# Substitutions in a helical minibinder against a Pedobacter DUF1223 protein

Target, a DUF1223 domain-containing protein from Pedobacter (possibly a single domain of it): MSIKTTLLLTSLCAISLAFTSELRQPVRNGFAVLELFTSEGCSSCPPADALVAKIETENKDRSVYVLAYHVDYWDRLGWKDTFSERIFSQRQGQYAKWLRLGSVYTPQIVVNGSKEFVGSEEKTLRDAIAASLSEAGNTKLGISLSGHMGESLIMDYQINQPTSGYNLLVAFITPNARNKIERGENKGRTLSHVQIVRSLENFSLNGEENGRVSFLPAKGIQQGSADIIALLQNGKTGKITAVAKLKY

Starting binder, 67 residues: NNNFDFFLSMIKGLLYQLKPEGLTEEKIEEIEEEAEEFKEEVEDIEDKEEFKEELQEFSEEIKEKYQ

In silico complex, binder last:
């Protein structure tokens, strides 16, 4: 056997081993998605709103993502929440099903679609964030805006796993707002909000790892004034396995 | 700390979950009466996670009774 044949075989093995090693290494994608369910009509909610604002500021350079959902079930109790939508209450109810919770409430936080607790519990929240950031994961979600169809945005996605049984959620986010509350339990207060979900679209995935979705921007949002957060969520368990963010 | 505000939030959440099941005003009043009795049973609990667990158990009982 020639030295050239031996060198070629050893080079192919080295290339294969390097490729195999690269494919076998877990991708460290530790992240914390904090979904806060809140209301302007809820007197126990302002401390949780303030807590997630503080945490967002402290973690702006880390994979910590805040989504604040204003539920609608306080609206008939003296103050119509500025940002409430029934779909946000429905999302909270879906978490109650996935996590086998006895009730929904405000303030409530769900971390990565899998751990739930009272939204104002600072130590519990910080411990959950630390645990989530330390987790190893293999799933990546890439997103980009690739065009328009009329007023609809077109978004491309790339996911490094099979997607059957998963949902892609797309949220439009207003980074901050302040509102004076003139009635109800918080009458006379000016409430500050961060990472306000303005719309949430849900796309059932059918096994495609690369694909395209279209959706309208949230009503009243101007380009340059919002963020888009996309979540990859297991449709059976509610666990969030990937997150991505764009500026809009 | 305001466990009573959290209790009220939990009751509002419970009524929201039961509303599609056809709650009458009579049933709402019954649930509110049971909630007042339960509030007295748990008002001295200081640990928020323990308090939440008691409320979750109460909510399960009400759902079973009124679904």
């Amino acid at each position: 056997m020639s030295i050239k044949t031996t060198l070629l075989l050893t080079s192919l093995c080295a290339i294969s081993l390097a490729f195999t090693s690269e494919l076998r290494q877990p991708v460290r994608n530790g992240f914390a998605v904090l979904e806060l369910f809140t209301s302007e009509g809820c007197s126990s909610c302002p401390p949780a709103d303030a807590l997630v604002a503080k945490i967002e500021t402290e973690n702006k350079d880390r994979s910590v993502y805040v989504l604040a959902y204003h539920v609608d079930y306080w609206d008939r109790l003296g103050w119509k929440d500025t940002f409430s939508e029934r779909i946000f209450s429905q999302r909270q109810g879906q978490y109650a099903k996935w996590l086998r919770l006895g009730s929904v409430y405000t303030p409530q936080i769900v971390v990565n679609g899998s751990k739930e607790f009272v939204g104002s519990e600072e130590k519990t929240l910080r411990d959950a964030i630390a645990a989530s950031l330390s987790e190893a994961g293999n799933t990546k979600l890439g997103i980009s805006l690739s065009g328009h169809m009329g007023e609809s945005l077109i978004m491309d996605y790339q996911i490094n796993q099979p997607t059957s049984g998963y949902n892609l959620l797309v949220a439009f986010i207003t980074p901050n707002a302040r509102n004076k509350i003139e009635r109800g339990e918080n009458k006379g207060r000016t409430l500050s909000h961060v990472q306000i979900v303005r719309s949430l679209e849900n796309f059932s995935l059918n096994g495609e790892e690369n694909g395209r979705v279209s959706f309208l921007p949230a009503k009243g949002i101007q380009q340059g004034s919002a963020d888009i957060i996309a979540l990859l969520q297991n449709g059976k368990t509610g666990k969030i396995t990937a997150v991505a963010k764009l500026k809009y | 700390n305001n466990n009573f505000d959290f209790f009220l939030s939990m009751i509002k959440g419970l009524l929201y979950q039961l509303k599609p099941e056809g709650l009458t005003e009579e049933k709402i009043e019954e649930i509110e009466e049971e909630a007042e009795e339960f509030k007295e049973e748990v008002e001295d609990i200081e640990d928020k996670e323990e308090f939440k667990e008691e409320l979750q158990e109460f909510s399960e009982e009400i759902k079973e009774k009124y679904q």

The site centered on a target loop running from Arg100 to Thr106. Binder helix 1 lay along this loop and also reached the target's Ser43, Tyr73, Trp74, Leu77 and Ser89. Binder helix 3 met the loop around Gly102, as well as the target's Glu116 and Glu121.

All structures and outcomes here were predicted computationally, with no experimental check. Each design was made from the best one so far, called the reference, and compared with it.

## The central loop and nearby acidic residues

The first design combined M10L, L14F and Q56H, and it was predicted to bind worse. The binder's Met10 had rested against target Ser103 and Tyr105, Leu14 had grazed Ser103 and Val104, and Gln56 had hydrogen-bonded to the loop backbone. The variant had no reliable pose. Branched or bulky side chains may have fitted the loop poorly, but no single substitution could be blamed.

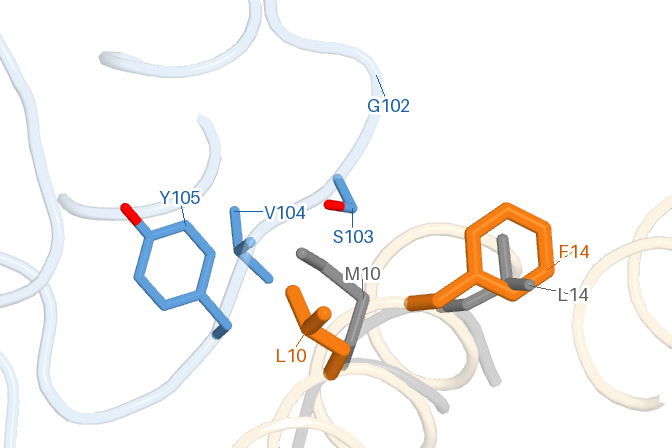
M10L and L14F near target Ser103, Val104 and Tyr105, with old side chains in gray, new ones in orange and target residues in blue. These views use one predicted model apiece and draw its polar contacts as dashes; the description keeps to bonds found in a majority of the models.

With E49Y, predicted affinity was lower. Glu49, on binder helix 3, had only brushed the target's Phe117, Val118 and Glu121. A tyrosine might have been expected to add packing there, yet the binder could no longer be placed with confidence. The original contacts did not explain why.

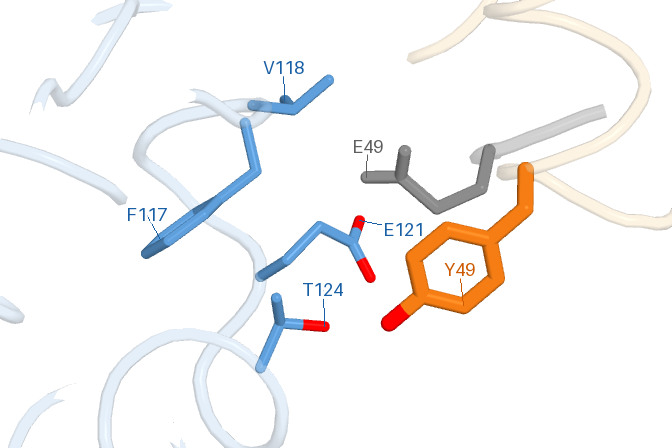
E49Y, laid onto the reference pose, near target Phe117, Val118 and Glu121.

E49D together with K63M came out behind in the prediction, with no dependable pose. Aspartate kept the charge at binder position 49, while methionine removed the amine through which Lys63 had bonded to the backbone of target Gly102. That loss was a plausible cause, though it was not isolated.

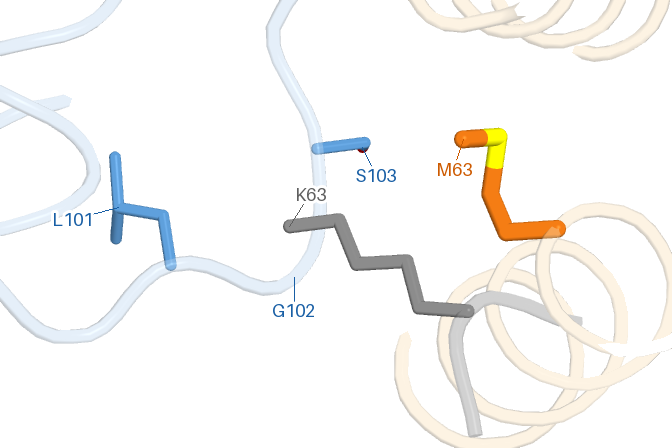
K63M beside target Leu101, Gly102 and Ser103.

Next came D5H, L8K and E60H, which together were predicted to strengthen binding greatly. The binder's Asp5 had sat close to the like charge of target Glu185, and His5 removed that repulsion while keeping a hydrogen bond to Ser43. Leu8 had made no lasting contact, whereas Lys8 formed a salt bridge with Glu185.

On helix 3, Glu60 had simply leaned on target Gly102. His60 packed against Leu101 and Gly102 and hydrogen-bonded to the backbone of Arg100 and Gly102. Unlike a charged carboxylate, histidine can donate a hydrogen to a backbone carbonyl. Any of the three changes could have contributed, and all were carried into the new reference.

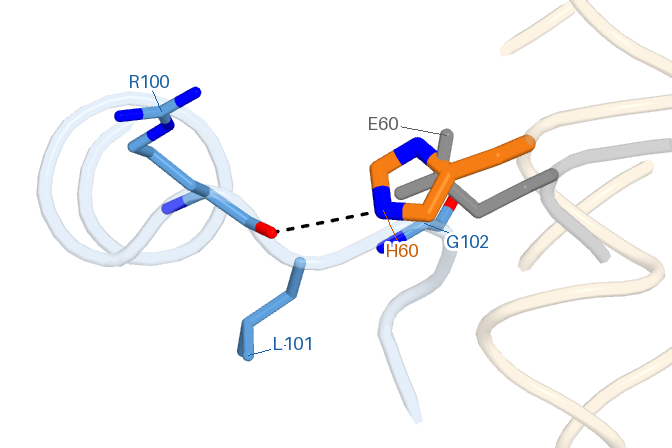
E60H beside target Arg100, Leu101 and Gly102.

Q17L alone gave much stronger predicted binding. The binder's Gln17 had packed against target Ser103 and Val104 and hydrogen-bonded to the Val104 backbone. Leucine gave up the bond but kept the packing, which suggested that a nonpolar partner suited the valine better than a partly buried amide. Elsewhere, binder Lys63 gained a bond to the Leu101 backbone, and Lys19 was no longer close to the like charge of target Arg76. This design became the reference.

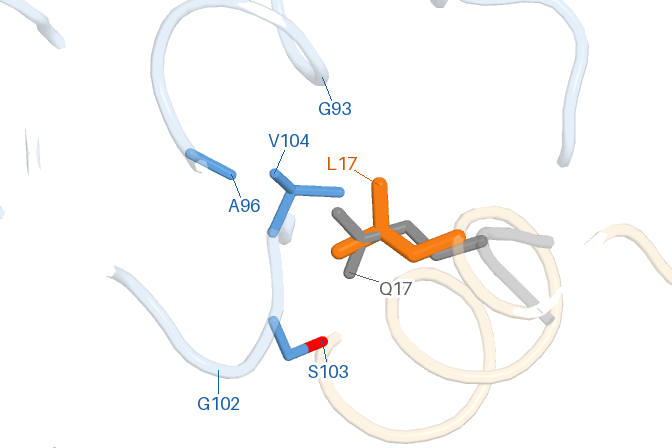
Q17L near target Ala96, Ser103 and Val104.

## The face of helix 1 and the Gly102 contact

Pairing S9Y with S59H lowered predicted affinity sharply and left the binder without a trustworthy pose. Its Ser9 had hydrogen-bonded to both the side chain and the backbone of target Thr106, while Ser59 had nestled against Gly102 and Ser103. Rings may have been too large for such close approaches, although either substitution could have been responsible.

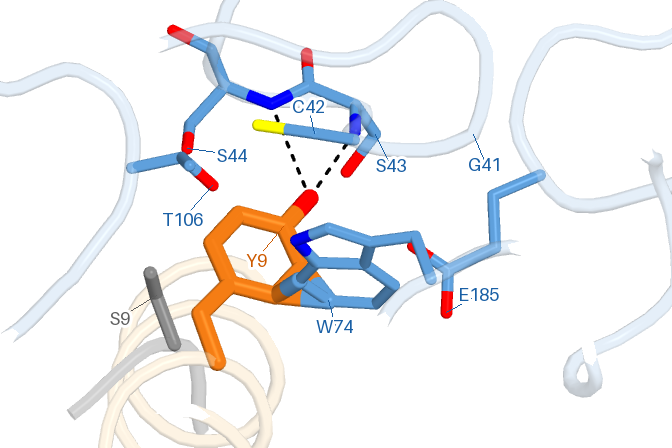
S9Y near target Ser43, Trp74 and Thr106.

A design carrying K12R, L17M and S59D was predicted to bind far worse, and its placement was uncertain. The binder's Lys12 had lain across target Trp74 and Leu77, and Leu17 against Ser103 and Val104. Arginine and methionine changed the shapes of those contacts, while Asp59 put a negative charge where serine had met the loop. Their effects could not be separated.

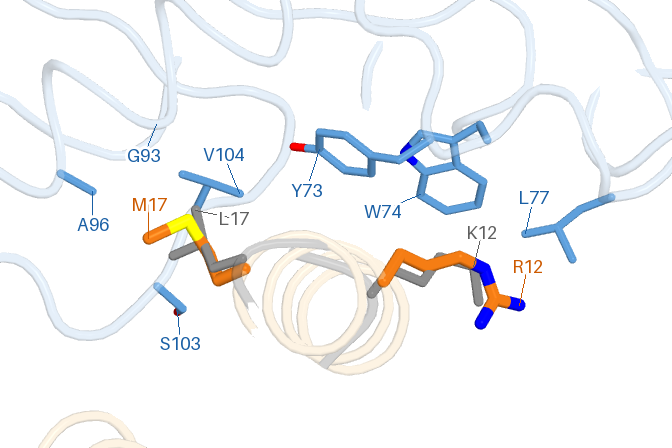
K12R and L17M near target Trp74, Leu77, Ser103 and Val104.

The single substitution K63E came out far behind in the prediction. The binder's Lys63 had hydrogen-bonded to the backbone of target Leu101 and Gly102, but Glu63 made no stable contact. Binder Gln56 also lost its bonds to the loop, and Ser59 its packing on Ser103. The loop probably presented carbonyl oxygens here, which would welcome an amine and repel a carboxylate.

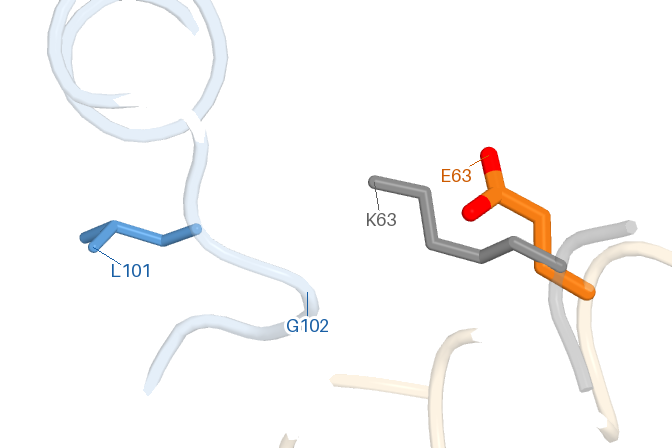
K63E beside target Leu101 and Gly102.

For G13S, predicted binding was much weaker, and no convincing pose remained. The binder's Gly13 had made only glancing contact with target Tyr73, Ser103 and Val104. Since even serine was costly, the absence of a side chain probably let helix 1 sit close to the target.

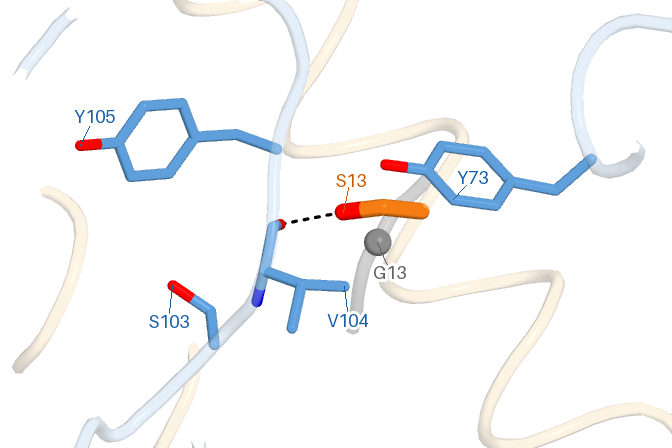
G13S near target Tyr73, Ser103 and Val104.

Y16T with L17P was predicted to weaken binding severely, leaving the pose unresolved. The binder's Tyr16 had packed against target Tyr73, Arg86 and Ser89 and bonded to the Gln90 backbone, a span that threonine was unlikely to cover. Proline, which lacks a backbone NH, may also have distorted helix 1 where Leu17 had met the loop.

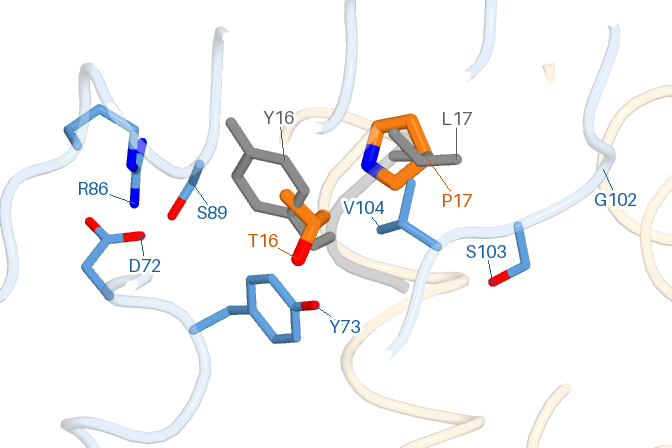
Y16T and L17P, laid onto the reference pose, near target Tyr73, Arg86, Ser89 and Val104.

K63H left predicted affinity about the same. The binder's His63 still packed on target Gly102 and bonded to its backbone, though the bond to Leu101 was gone, as was the packing of binder Met10 on Ser103. Set beside the glutamate result, this suggested that a hydrogen-bond donor mattered more here than a full positive charge. The reference kept Lys63.

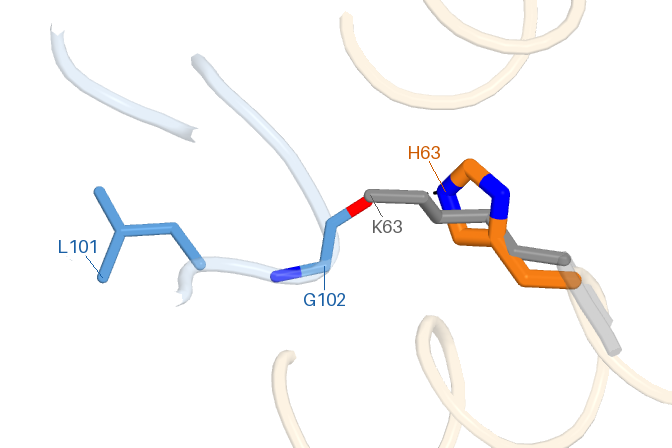
K63H beside target Leu101 and Gly102.

## The aromatic residues and the flanks of the site

Y16H and L17Q together came out well behind in the prediction, with no reliable pose. Restoring Gln17 undid the earlier gain beside target Val104. However, the otherwise identical design with Gln17 and Tyr16 had held a pose, so His16 appeared to carry a cost of its own. Its smaller, more polar ring may have been a poor partner for target Tyr73.

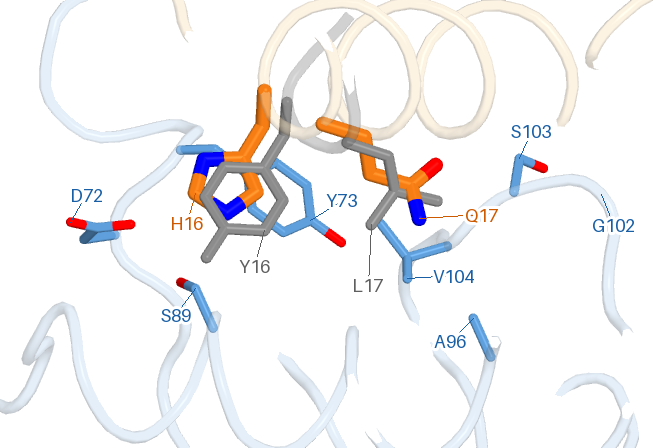
Y16H and L17Q near target Tyr73, Ser89, Ser103 and Val104.

The combination of F6Y, K48G and K52R was predicted to bind worse. The binder's Phe6 had packed on target Tyr105 and Val118, and Tyr6 kept Val118 but traded Tyr105 for a hydrogen bond to Ser120. Gly48 gave up the lysine's packing on Val118 and its salt bridge to Glu121, whereas Arg52 preserved the contacts with Tyr105 and Glu116. Binder His5 gained packing on target Ser44, and Lys63 lost its bond to Gly102. The losses at positions 6 and 48 were the likelier causes, but neither was tested alone.

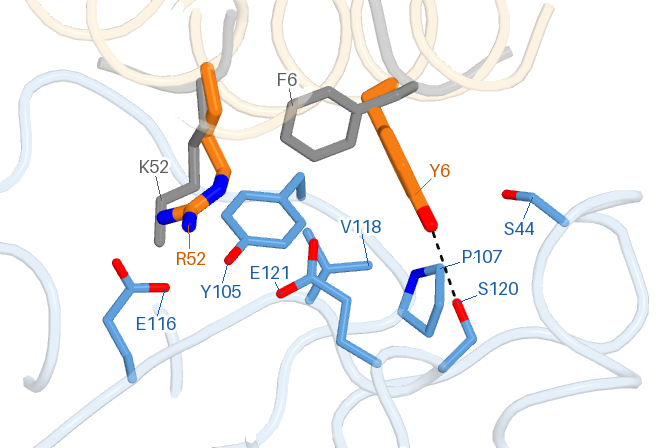
F6Y and K52R near target Tyr105, Glu116, Val118 and Ser120.

When G13W was combined with K63M, predicted affinity fell steeply and the binder had no settled position. Tryptophan put the largest side chain where glycine had faced target Tyr73 and Val104, and methionine removed the donor beside Leu101 and Gly102. Either could have been harmful.

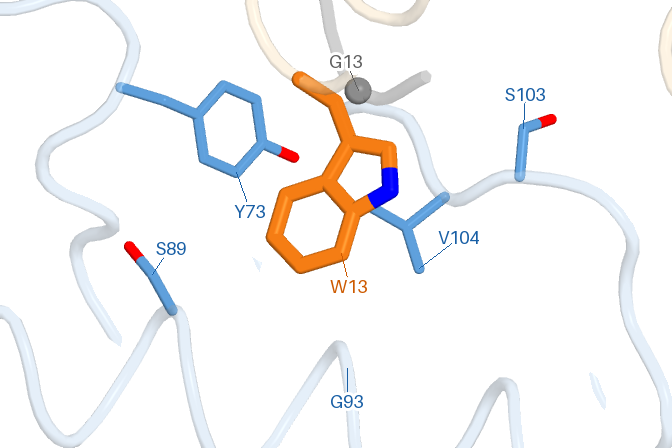
G13W near target Tyr73, Ser103 and Val104.

Y16F with P20E was predicted to bind better. The binder's Phe16 lost the tyrosine's hydrogen bond, but it kept the packing on target Tyr73, Arg86 and Ser89 and extended it to Gln90. Pro20 had made no lasting contact, while Glu20 formed a salt bridge with Arg86 and a hydrogen bond with Gln90.

Binder Lys8 also gained packing on target Trp74, and Lys52 a bond to Tyr105, although Lys48 left Val118 and Lys19 again approached Arg76. The new salt bridge was an appealing explanation, but the credit belonged to the pair, and both entered the reference.

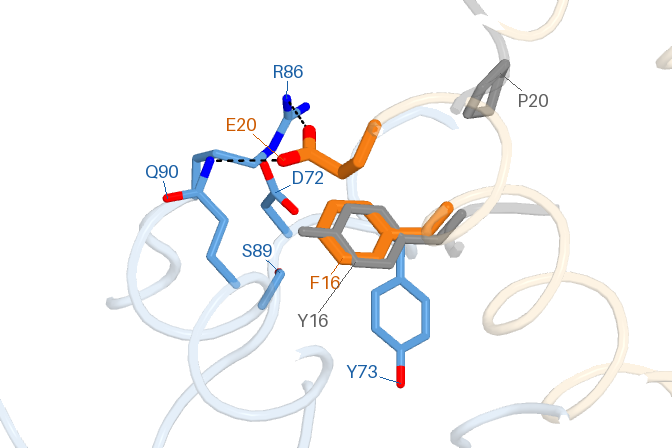
Y16F and P20E near target Tyr73, Arg86, Ser89 and Gln90.

K12L made no appreciable difference to predicted binding. The binder's Leu12 covered target Tyr73, Trp74 and Leu77 just as Lys12 had, which implied that lysine was contributing through its hydrocarbon stem more than its charge. The reference was unchanged.

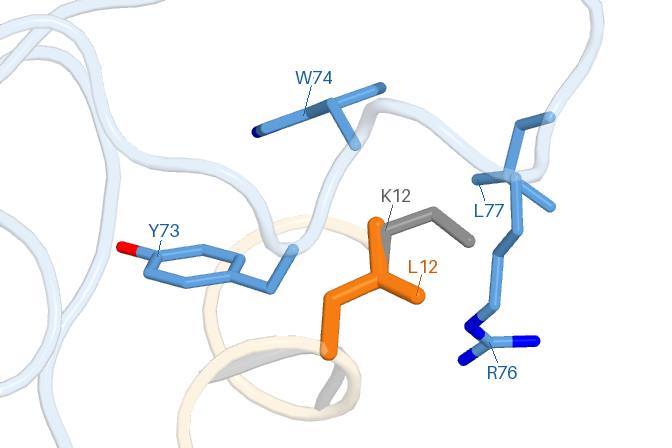
K12L beside target Tyr73, Trp74 and Leu77.

A design with both K12L and K48R came out roughly level in the prediction. Leu12 packed as before, and the binder's Arg48 took over the salt bridge to target Glu121. Either basic residue seemed adequate there, and neither substitution was kept.

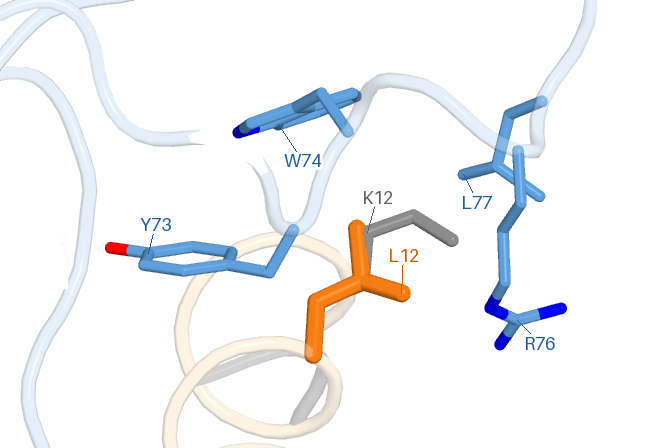
K12L beside target Tyr73, Trp74, Arg76 and Leu77.

G13K was predicted to weaken binding greatly, and no credible pose emerged. It placed a long, charged side chain where the binder's glycine had skimmed target Tyr73, Ser103 and Val104. As with serine and tryptophan, lack of room was the simplest inference.

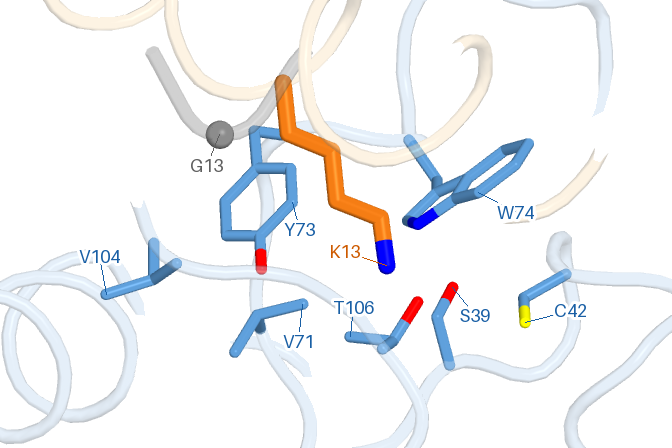
G13K, laid onto the reference pose, near target Tyr73, Trp74, Val104 and Thr106.

## The interface as a whole

The best design carried D5H, L8K, Y16F, Q17L, P20E and E60H. It was predicted to bind far better than the starting binder, with a confidently modelled interface.

Final binder: NNNFHFFKSMIKGLLFLLKEEGLTEEKIEEIEEEAEEFKEEVEDIEDKEEFKEELQEFSHEIKEKYQ

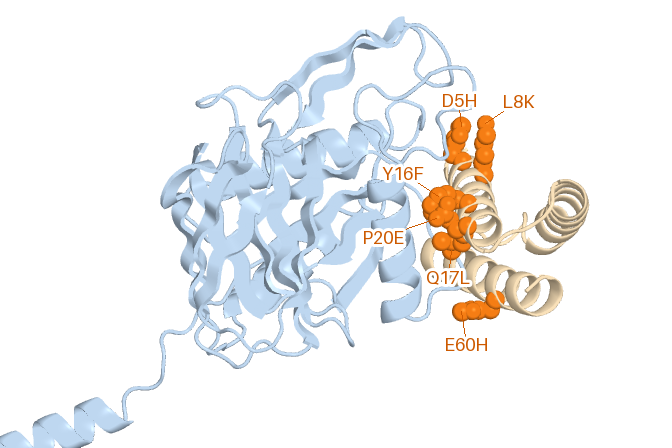
The final complex, with the target in pale blue, the binder in pale orange and side chains that differ from the start as orange spheres.

On binder helix 1, the predictions favored glycine at 13, leucine at 17 against target Val104, and a six-membered aromatic ring at 16 against Tyr73. Position 12 accepted lysine or leucine over target Trp74 and Leu77. Binder Phe6, Ser9 and Met10 held the target's Tyr105 and Thr106 region, though they were only ever changed in combinations.

On helix 3, the predictions favored hydrogen-bond donors facing the target backbone around Gly102: Gln56, His60, and lysine or histidine at 63, with a small Ser59 among them. At the edges, the best design matched charges, pairing binder Lys8, Glu20, Lys48 and Lys52 with target Glu185, Arg86, Glu121 and Glu116, respectively.

The clearest things to avoid, according to the predictions, were a side chain at binder position 13, an acid at 63, histidine at 16, glutamine in place of Leu17, and tyrosine at 49.